The target was MutT, a NUDIX-family 8-oxo-dGTP pyrophosphatase from Chloroflexota. Its site comprised a helical surface mixing charged side chains with leucines, plus neighbouring strand and loop residues.

Target sequence: MNSVGQKFIRHFTATGFVVNNNSLLLHWHSKVKAWLPPGGHIERNEDPTEALLREVLEETGLVVEILQSEHNLGFEYPKQIPPPFTILIEDINDNEIGEHQHIDMIYFCTPTRHKDVFTDLNPGWLWVKKEDLDKGLPLKNHKGDLDIPPEDVLILASHAFKAVNLIG

Starting nanobody: EVQLVESGGGLVQAGGSLRLFCAASGFTFGNSLAAWLRQAPGKRREWVALIHGETYKKYADSVKDRFTISRDNAKNTVSLQMNSLKPEDTAIYFCARLDDNNRWLWGQGTQVTVSS

Predicted complex (target, then binder):
């Protein structure tokens, strides 16, 4: 319930923590004013993994693969898709909708196995080293301001690095 | 065996047009996500366009308003109409589509060469 006792408008989103070479893909999100991974709304008739792959491609230019889940149960039918690593409810306020929430499905990803396919990032995207994230070092945005990624991003990044290292 | 085969490439003069086709066999992709990417000589592969469903389309800034992605589910194909071609559009063009498990499948590419 929001501050006036009404149920929040809720949108389903998917967010990808893309890990490569011990680094995480982040950009400065000018509207949210935070260092964030790629992601966006799950569109009509889209499953969350399809939404994730689409959002990463259109935002960053990268073709990625979602890490395999330990919960692959071997279904012939129905088809199983990878579950998210976790699901978060995020409070959002934007200029068009005002106060609302994202039900955000979190996926861990790596660039596709075709290594030469994508290393040309769209403008604004940075590979941020694990060491810098672990040390809490601020990142410099395009205006020269220094900011540390949000705490949830840092927590999820730590889990993403662990997940990629365990799979190899 | 699932295969993607690109066709429609060739040599064209600057300002000209080409239409690329990506034909799928061994599986019906339907409205799944599909994309075109290209690789110029000595460069890395870059995203060009994507289509999801029937109406969701996005383009790289470099080709916006000149290229149009479309799909024909009856023929299990995705196409790329390329108008107002420039020498910098010269590349091998690759089709990519999601399979039933949301894994990327790739074609072998078709060469587009734009001469001045």
């Amino acid at each position: 319930m929001n501050s006036v006792g009404q149920k929040f408008i809720r949108h389903f989103t998917a967010t990808g923590f893309v890990v490569n070479n011990n680094s995480l893909l982040l950009h400065w999100h000018s509207k949210v004013k935070a260092w964030l991974p790629p992601g966006g709304h799950i569109e009509r008739n889209e499953d969350p993994t399809e939404a994730l792959l689409r959002e990463v491609l259109e935002e960053t230019g990268l073709v990625v693969e979602i890490l395999q889940s330990e919960h692959n149960l071997g279904f012939e039918y129905p088809k199983q898709i990878p579950p998210p690593f976790t699901i978060l409810i995020e409070d959002i306020n934007d200029n068009e909708i005002g106060e609302h929430q994202h039900i955000d499905m979190i996926y861990f990803c790596t660039p596709t196995r075709h290594k030469d396919v994508f290393t040309d990032l769209n403008p604004g995207w940075l590979w941020v080293k694990k060491e810098d994230l672990d040390k809490g070092l601020p990142l410099k945005n395009h205006k020269g301001d220094l900011d540390i990624p949000p705490e949830d991003v840092l927590i999820l990044a730590s889990h993403a690095f662990k997940a990629v290292n365990l799979i190899g | 065996e699932v295969q993607l085969v690109e066709s429609g490439g060739g040599l064209v003069q600057a300002g000209g047009s080409l239409r690329l086709f990506c034909a799928a066999s061994g599986f019906t992709f339907g409205n799944s996500l599909a994309a075109w990417l290209r690789q110029a000589p000595g460069k890395r592969r870059e995203w060009v366009a994507l289509i999801h469903g029937e109406t969701y389309k996005k383009y790289a800034d470099s080709v916006k308003d000149r290229f149009t992605i479309s799909r024909d589910n009856a023929k299990n194909t995705v196409s790329l109409q390329m108008n107002s071609l420039k020498p910098e559009d010269t590349a091998i063009y690759f089709c990519a589509r999601l399979d039933d498990n949301n894994r990327w499948l790739w074609g072998q590419g078709t060469q587009v060469t734009v001469s001045s």

Numbering runs sequentially along each chain, without an antibody scheme. Every structure and outcome here was computed rather than measured, so real binding may differ. Each mutant was built on, and compared with, the best design so far, which we'll call the baseline.

## Mutant 1: R103S

We begin in CDR3, where Arg103 only grazed the target's Gln68. R103S was predicted to be harmful. Serine found no lasting partner, the binder's His52 moved its hydrogen bond from target Glu50 to Glu46, and the binder's Asn102 lost one to target Asp47. Arginine's positive charge may have suited this acidic site.

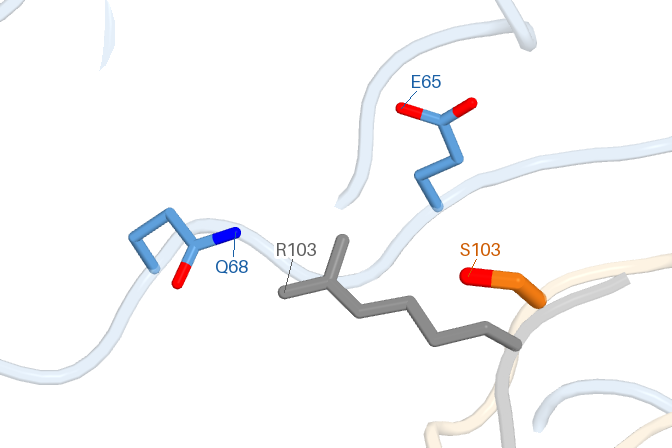
R103S is shown near target Glu65 and Gln68, with the old side chain gray, the new one orange and target residues blue. Dashes in these pictures mark polar contacts in a single prediction; the text goes by what most predictions agree on, which may be fewer bonds.

## Mutant 2: H52Q and L98I

His52 in CDR2 lay against target Glu46 and hydrogen-bonded to Glu50, while Leu98 in CDR3 touched target Glu50 and Leu53. Together, H52Q and L98I were predicted to be harmless, though no improvement, and were not kept. Glutamine bonded to Glu46 and reached target Arg54, perhaps offsetting isoleucine's looser contact.

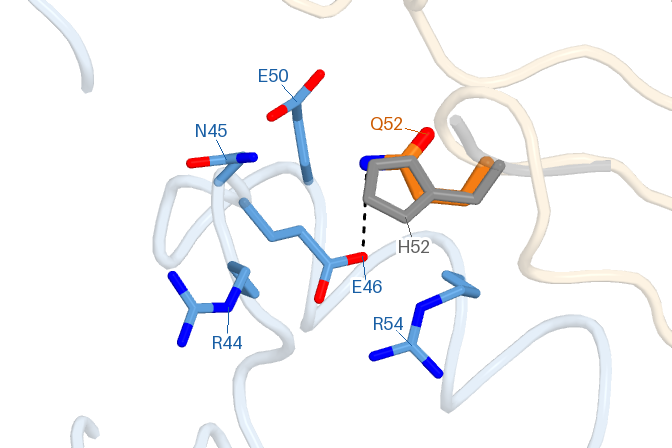
H52Q appears beside target Glu46, Glu50 and Arg54.

## Mutant 3: Y56D and K58Y

In CDR2, Tyr56 rested on target Glu43, Arg54 and Glu58, hydrogen-bonding to the last two, and Lys58 also touched Glu58. With Y56D and K58Y, a weaker binder was expected. Aspartate only brushed target Arg44, and the new tyrosine met Arg54, while the binder's Leu50 lost Arg54 and Glu58. A short acid probably fitted poorly among glutamates, but either substitution could have been responsible.

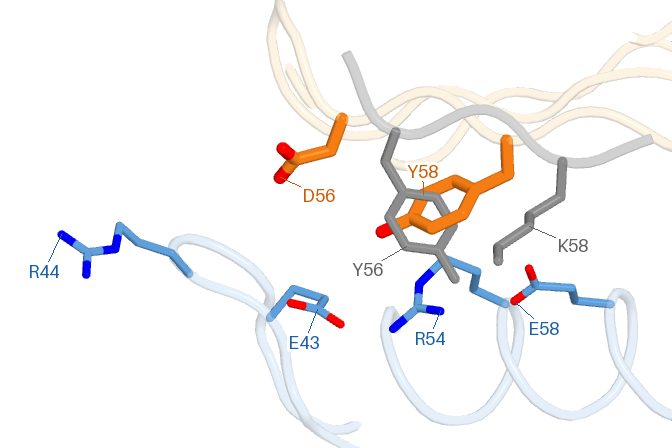
Y56D and K58Y are drawn with target Glu43, Arg44, Arg54 and Glu58.

## Mutant 4: L50K

Leu50 in CDR2 nestled among Arg54, Leu57 and Glu58 on the target helix. L50K was predicted to be very harmful. The nanobody could no longer be placed reliably, so we can only infer that this sheltered spot disfavored a charge.

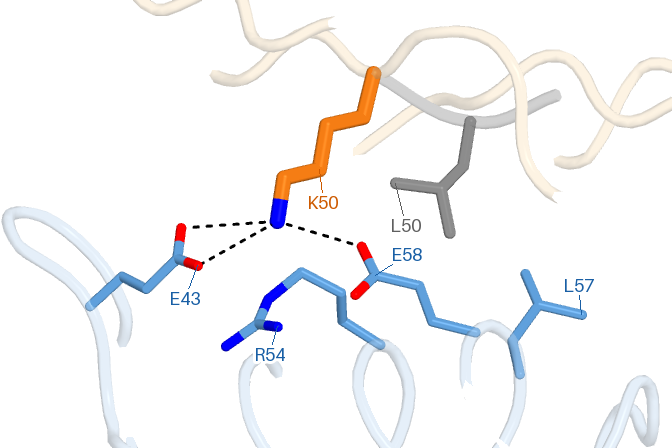
L50K is shown among target Arg54, Leu57 and Glu58.

## Mutant 5: L98F

L98F enlarged the CDR3 leucine touching target Glu50 and Leu53. This mutant was expected to be a much weaker binder. Phenylalanine kept only Leu53, and the binder's Asn102 lost its hydrogen bonds to target Asp47 and Thr49. Since isoleucine had been tolerated in a pair, the ring's bulk may have displaced the loop.

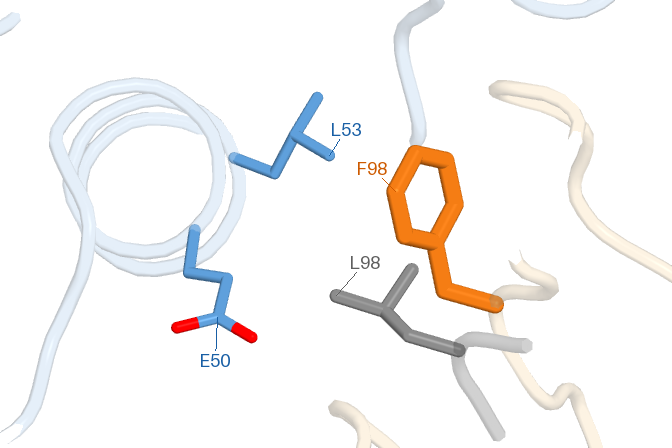
L98F appears with target Glu50 and Leu53.

## Mutant 6: D100G and N101T

Further along CDR3, Asp100 and Asn101 both skimmed target Lys79. The pair D100G and N101T was predicted to be helpful, and this became the baseline. Glycine still skimmed Lys79, threonine added faint contacts with target Gln80 and Pro82, and the binder's Tyr56 lost its packing against target Glu58. Those contacts hardly explain the gain; perhaps the loop settled more easily.

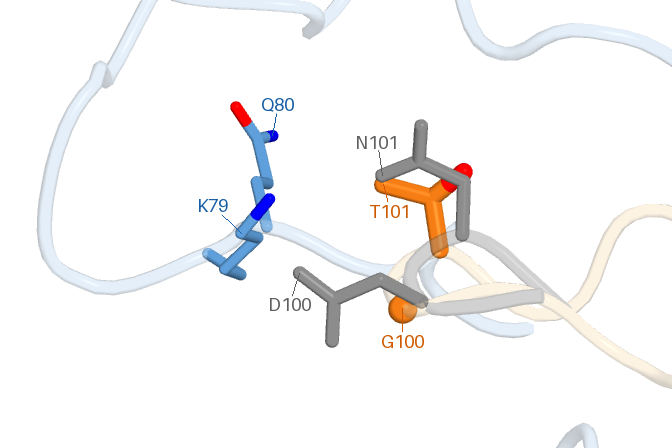
D100G and N101T are shown near target Lys79 and Gln80.

## Mutant 7: Y56F

Y56F removed the hydroxyl from the binder's Tyr56, which had hydrogen-bonded to target Arg54 and Glu58. The prediction was a weaker binder. The ring still lay on target Glu43 and Arg54, but both bonds were gone. They apparently outweighed gains elsewhere, including a salt bridge from the binder's Lys58 to target Glu58.

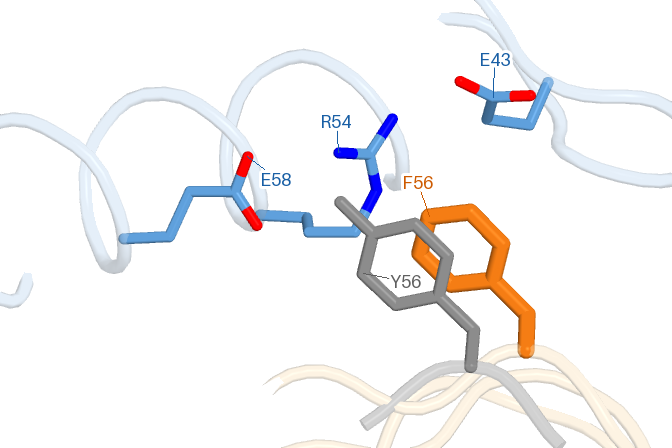
Y56F is drawn against target Glu43, Arg54 and Glu58.

## Mutant 8: H52N and Y56Q

H52N and Y56Q put amides in place of two CDR2 rings, the histidine bonded to target Glu50 and the tyrosine bonded to target Arg54 and Glu58. The combination was predicted to be severely harmful. Asparagine bonded to target Glu46 instead, while glutamine held Arg54 but lost target Glu43 and Glu58. Glutamine probably lacked tyrosine's reach, although this pair alone could not assign the blame.

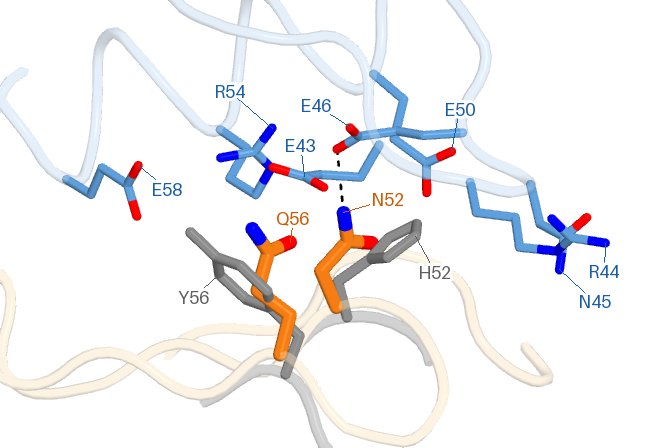
H52N and Y56Q appear with target Glu43, Glu46, Glu50, Arg54 and Glu58.

## Mutant 9: L33N and A35L

Now to CDR1, where Leu33 leaned on target Leu53 and Arg54, its backbone bonded to Glu50, and Ala35 just reached target Leu57. L33N with A35L was expected to give a far weaker binder. No dependable arrangement of the complex emerged. Lost hydrophobic contact, crowding against Leu57, or both could explain that.

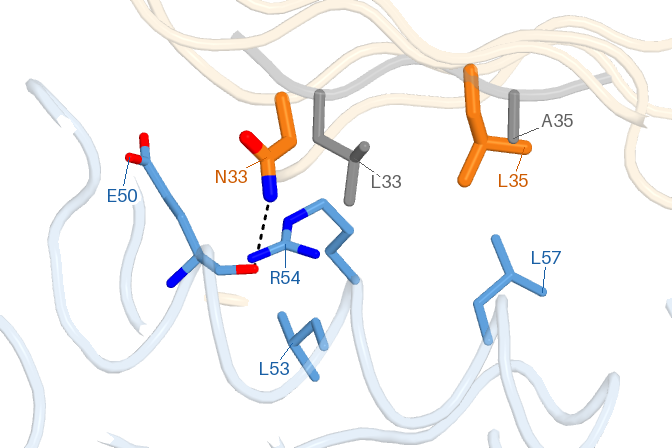
L33N and A35L are shown facing target Glu50, Leu53, Arg54 and Leu57.

## Mutant 10: K58S

In this baseline, Lys58 of CDR2 made only glancing contact with target Glu58. K58S was predicted to be helpful and was carried forward. Serine sat against Glu58 and hydrogen-bonded to it, and the binder's Tyr56 regained its packing there. A small hydroxyl seemingly served better than a long, mobile side chain, even one of complementary charge.

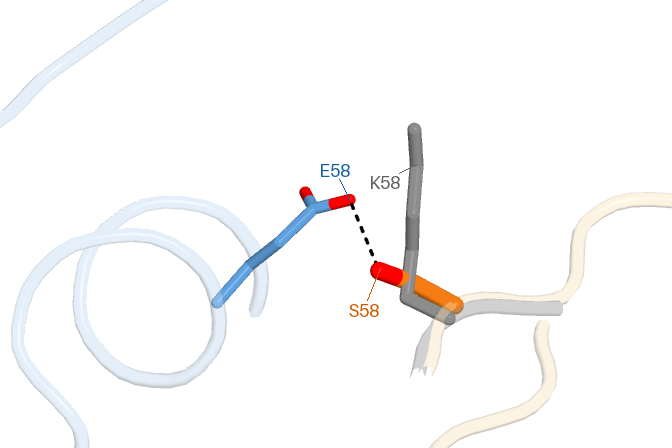
K58S appears beside target Glu58.

## Mutant 11: H52N

Here H52N came alone, replacing the CDR2 histidine that touched target Glu46 and bonded to Glu50. It was predicted to be harmless but brought no gain, so histidine stayed. Asparagine reversed the roles, bonding to Glu46 and touching Glu50. Either glutamate seemed an adequate partner, which points to Y56Q as the likelier culprit in mutant 8.

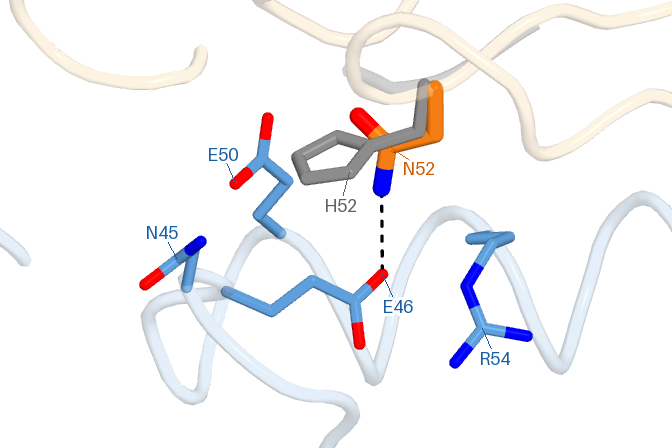
H52N is drawn with target Asn45, Glu46, Glu50 and Arg54.

## Mutant 12: S32H

Ser32 in CDR1 scarcely reached target Glu50. With S32H, the binder was expected to be neither stronger nor weaker, and the baseline stood. Histidine did hydrogen-bond to Glu50, but the binder's Leu33 left target Leu53, and its Asn102 lost a bond to target Lys79. Gains and losses may have cancelled.

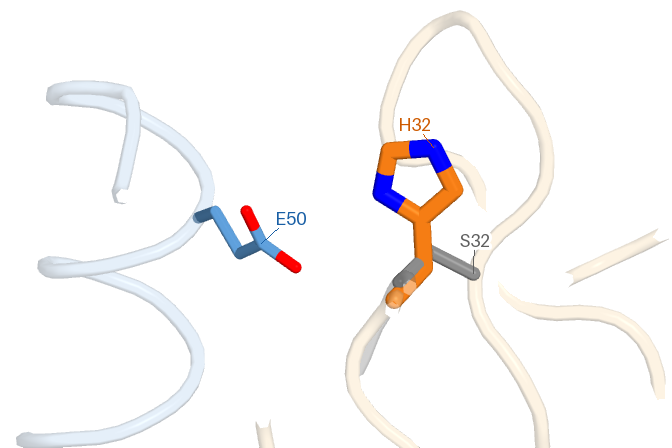
S32H is shown next to target Glu50.

## Mutant 13: W104P

Trp104 in CDR3 lay on target Leu57 and Val63 and hydrogen-bonded to the backbone of Val64. The W104P mutant was expected to be a stronger binder and became the baseline. Proline fitted against target Val63, Glu65 and Thr112, its backbone bonding to His114. The binder's Asp99 gained a salt bridge to target Lys79, and its Gly100 a backbone bond to target Gln68. Proline's constrained backbone may have repositioned the loop, outweighing losses such as the contact between the binder's Leu98 and target Leu53.

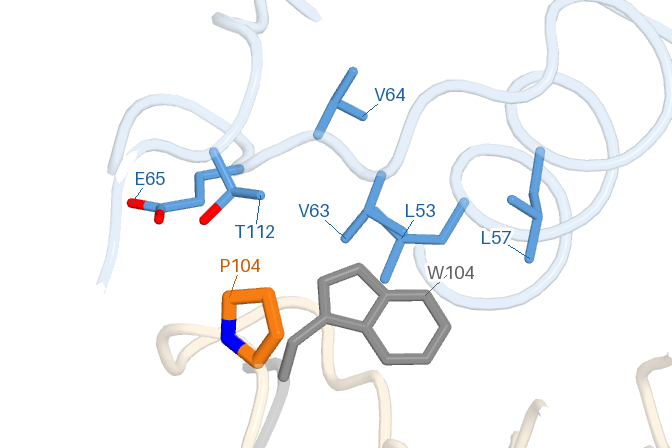
W104P appears among target Leu57, Val63, Val64, Glu65 and Thr112.

## Mutant 14: L33E and A35E

L33E and A35E revisited CDR1, where leucine touched target Leu53 and Arg54 and alanine grazed Leu57. They were predicted to be highly harmful. The complex had no trustworthy geometry, plausibly because two acids now faced leucines on an already acidic helix. Their separate effects remained unknown.

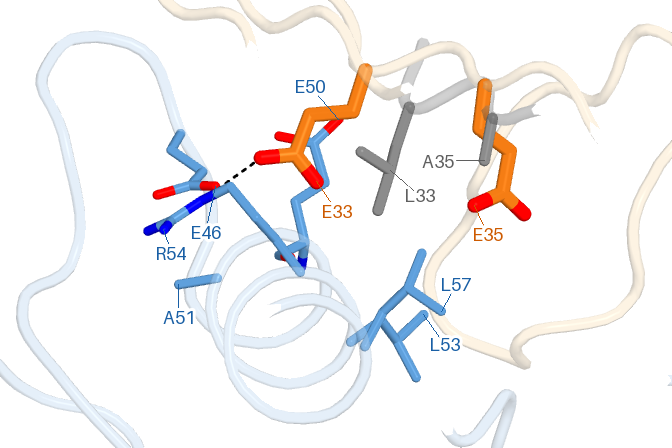
L33E and A35E are drawn with target Glu50, Leu53, Arg54 and Leu57.

## Mutant 15: L50H and T101S

The binder's Leu50 still sat among target Arg54, Leu57 and Glu58, while its Thr101 now rested on target Ile81 and Pro82. A much weaker binder was expected from L50H with T101S. Histidine lost Leu57, and the binder's Tyr56 let go of Glu58. Serine traded threonine's packing for a bond to the backbone of target Gln80. Both substitutions gave up hydrophobic contact, so either could have contributed.

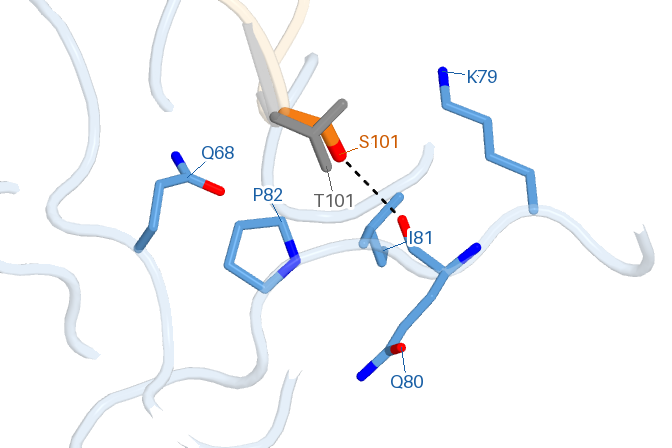
T101S is shown near target Lys79, Gln80, Ile81 and Pro82.

## Mutant 16: S32T and D99N

Ser32 in CDR1 brushed target Glu50, and Asp99 in CDR3 formed the salt bridge with target Lys79. S32T plus D99N was predicted to be neutral and was not adopted. Threonine likewise brushed Glu50, while asparagine lost the bridge and only grazed target Leu53. That ion pair apparently contributed little.

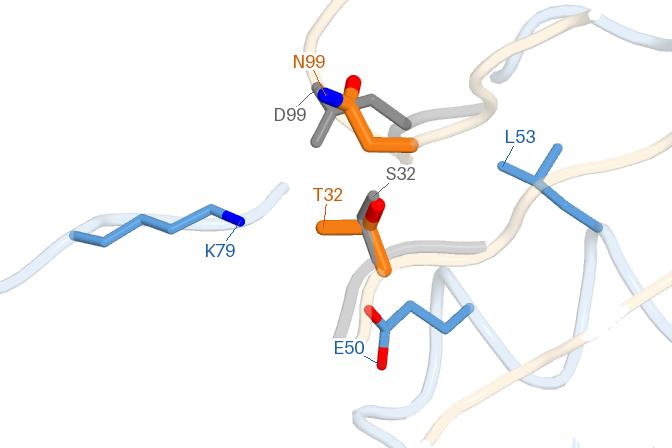
D99N and S32T appear with target Glu50, Leu53 and Lys79.

## Mutant 17: S58Y

S58Y replaced the CDR2 serine that hydrogen-bonded to target Glu58. The substitution was predicted to be very harmful. Tyrosine lay on target Arg54 and Glu58 without that bond. The binder's Leu50 lost Glu58, and its Tyr56 lost both target Glu43 and the bond to Arg54. The ring probably crowded its neighbours, as it may have in mutant 3.

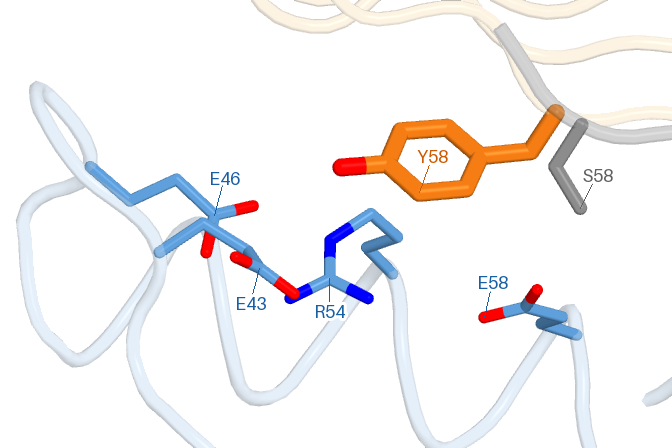
S58Y is drawn among target Glu43, Glu46, Arg54 and Glu58.

## What the target asked of a binder

The best design was mutant 13, carrying K58S, D100G, N101T and W104P, and it was expected to be a far stronger binder than the starting nanobody.

Final sequence: EVQLVESGGGLVQAGGSLRLFCAASGFTFGNSLAAWLRQAPGKRREWVALIHGETYKSYADSVKDRFTISRDNAKNTVSLQMNSLKPEDTAIYFCARLDGTNRPLWGQGTQVTVSS

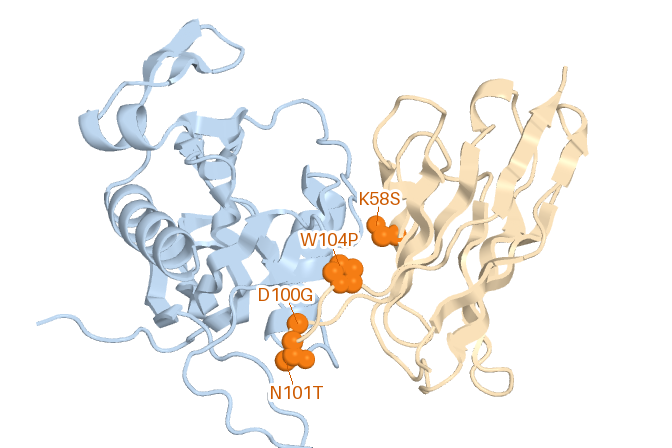
The whole final complex is shown with the target pale blue, the binder pale orange and the substituted side chains as orange spheres.

So what did the predictions favor? Against the target helix, they favored hydrophobic Leu33 and Leu50 on the binder, a tyrosine at 56 supplying both ring and hydroxyl, and a small hydrogen-bonding serine at 58. Binder positions 32 and 52 accepted several polar side chains.

In CDR3, they favored Gly100 with Thr101, proline at 104, and arginine at 103, which ended up in a salt bridge with target Glu65. The binder's framework residues Arg44, Arg45, Trp47 and Trp106 completed the interface but were never varied.

The predictions argued against lysine at binder position 50, bulky rings at 58 or 98, and any tested replacement of Tyr56. They also disfavored a polar residue at 33 combined with a larger one at 35. Despite its many charges, this site seemed to reward close fit and well-placed hydrogen bonds more consistently than salt bridges.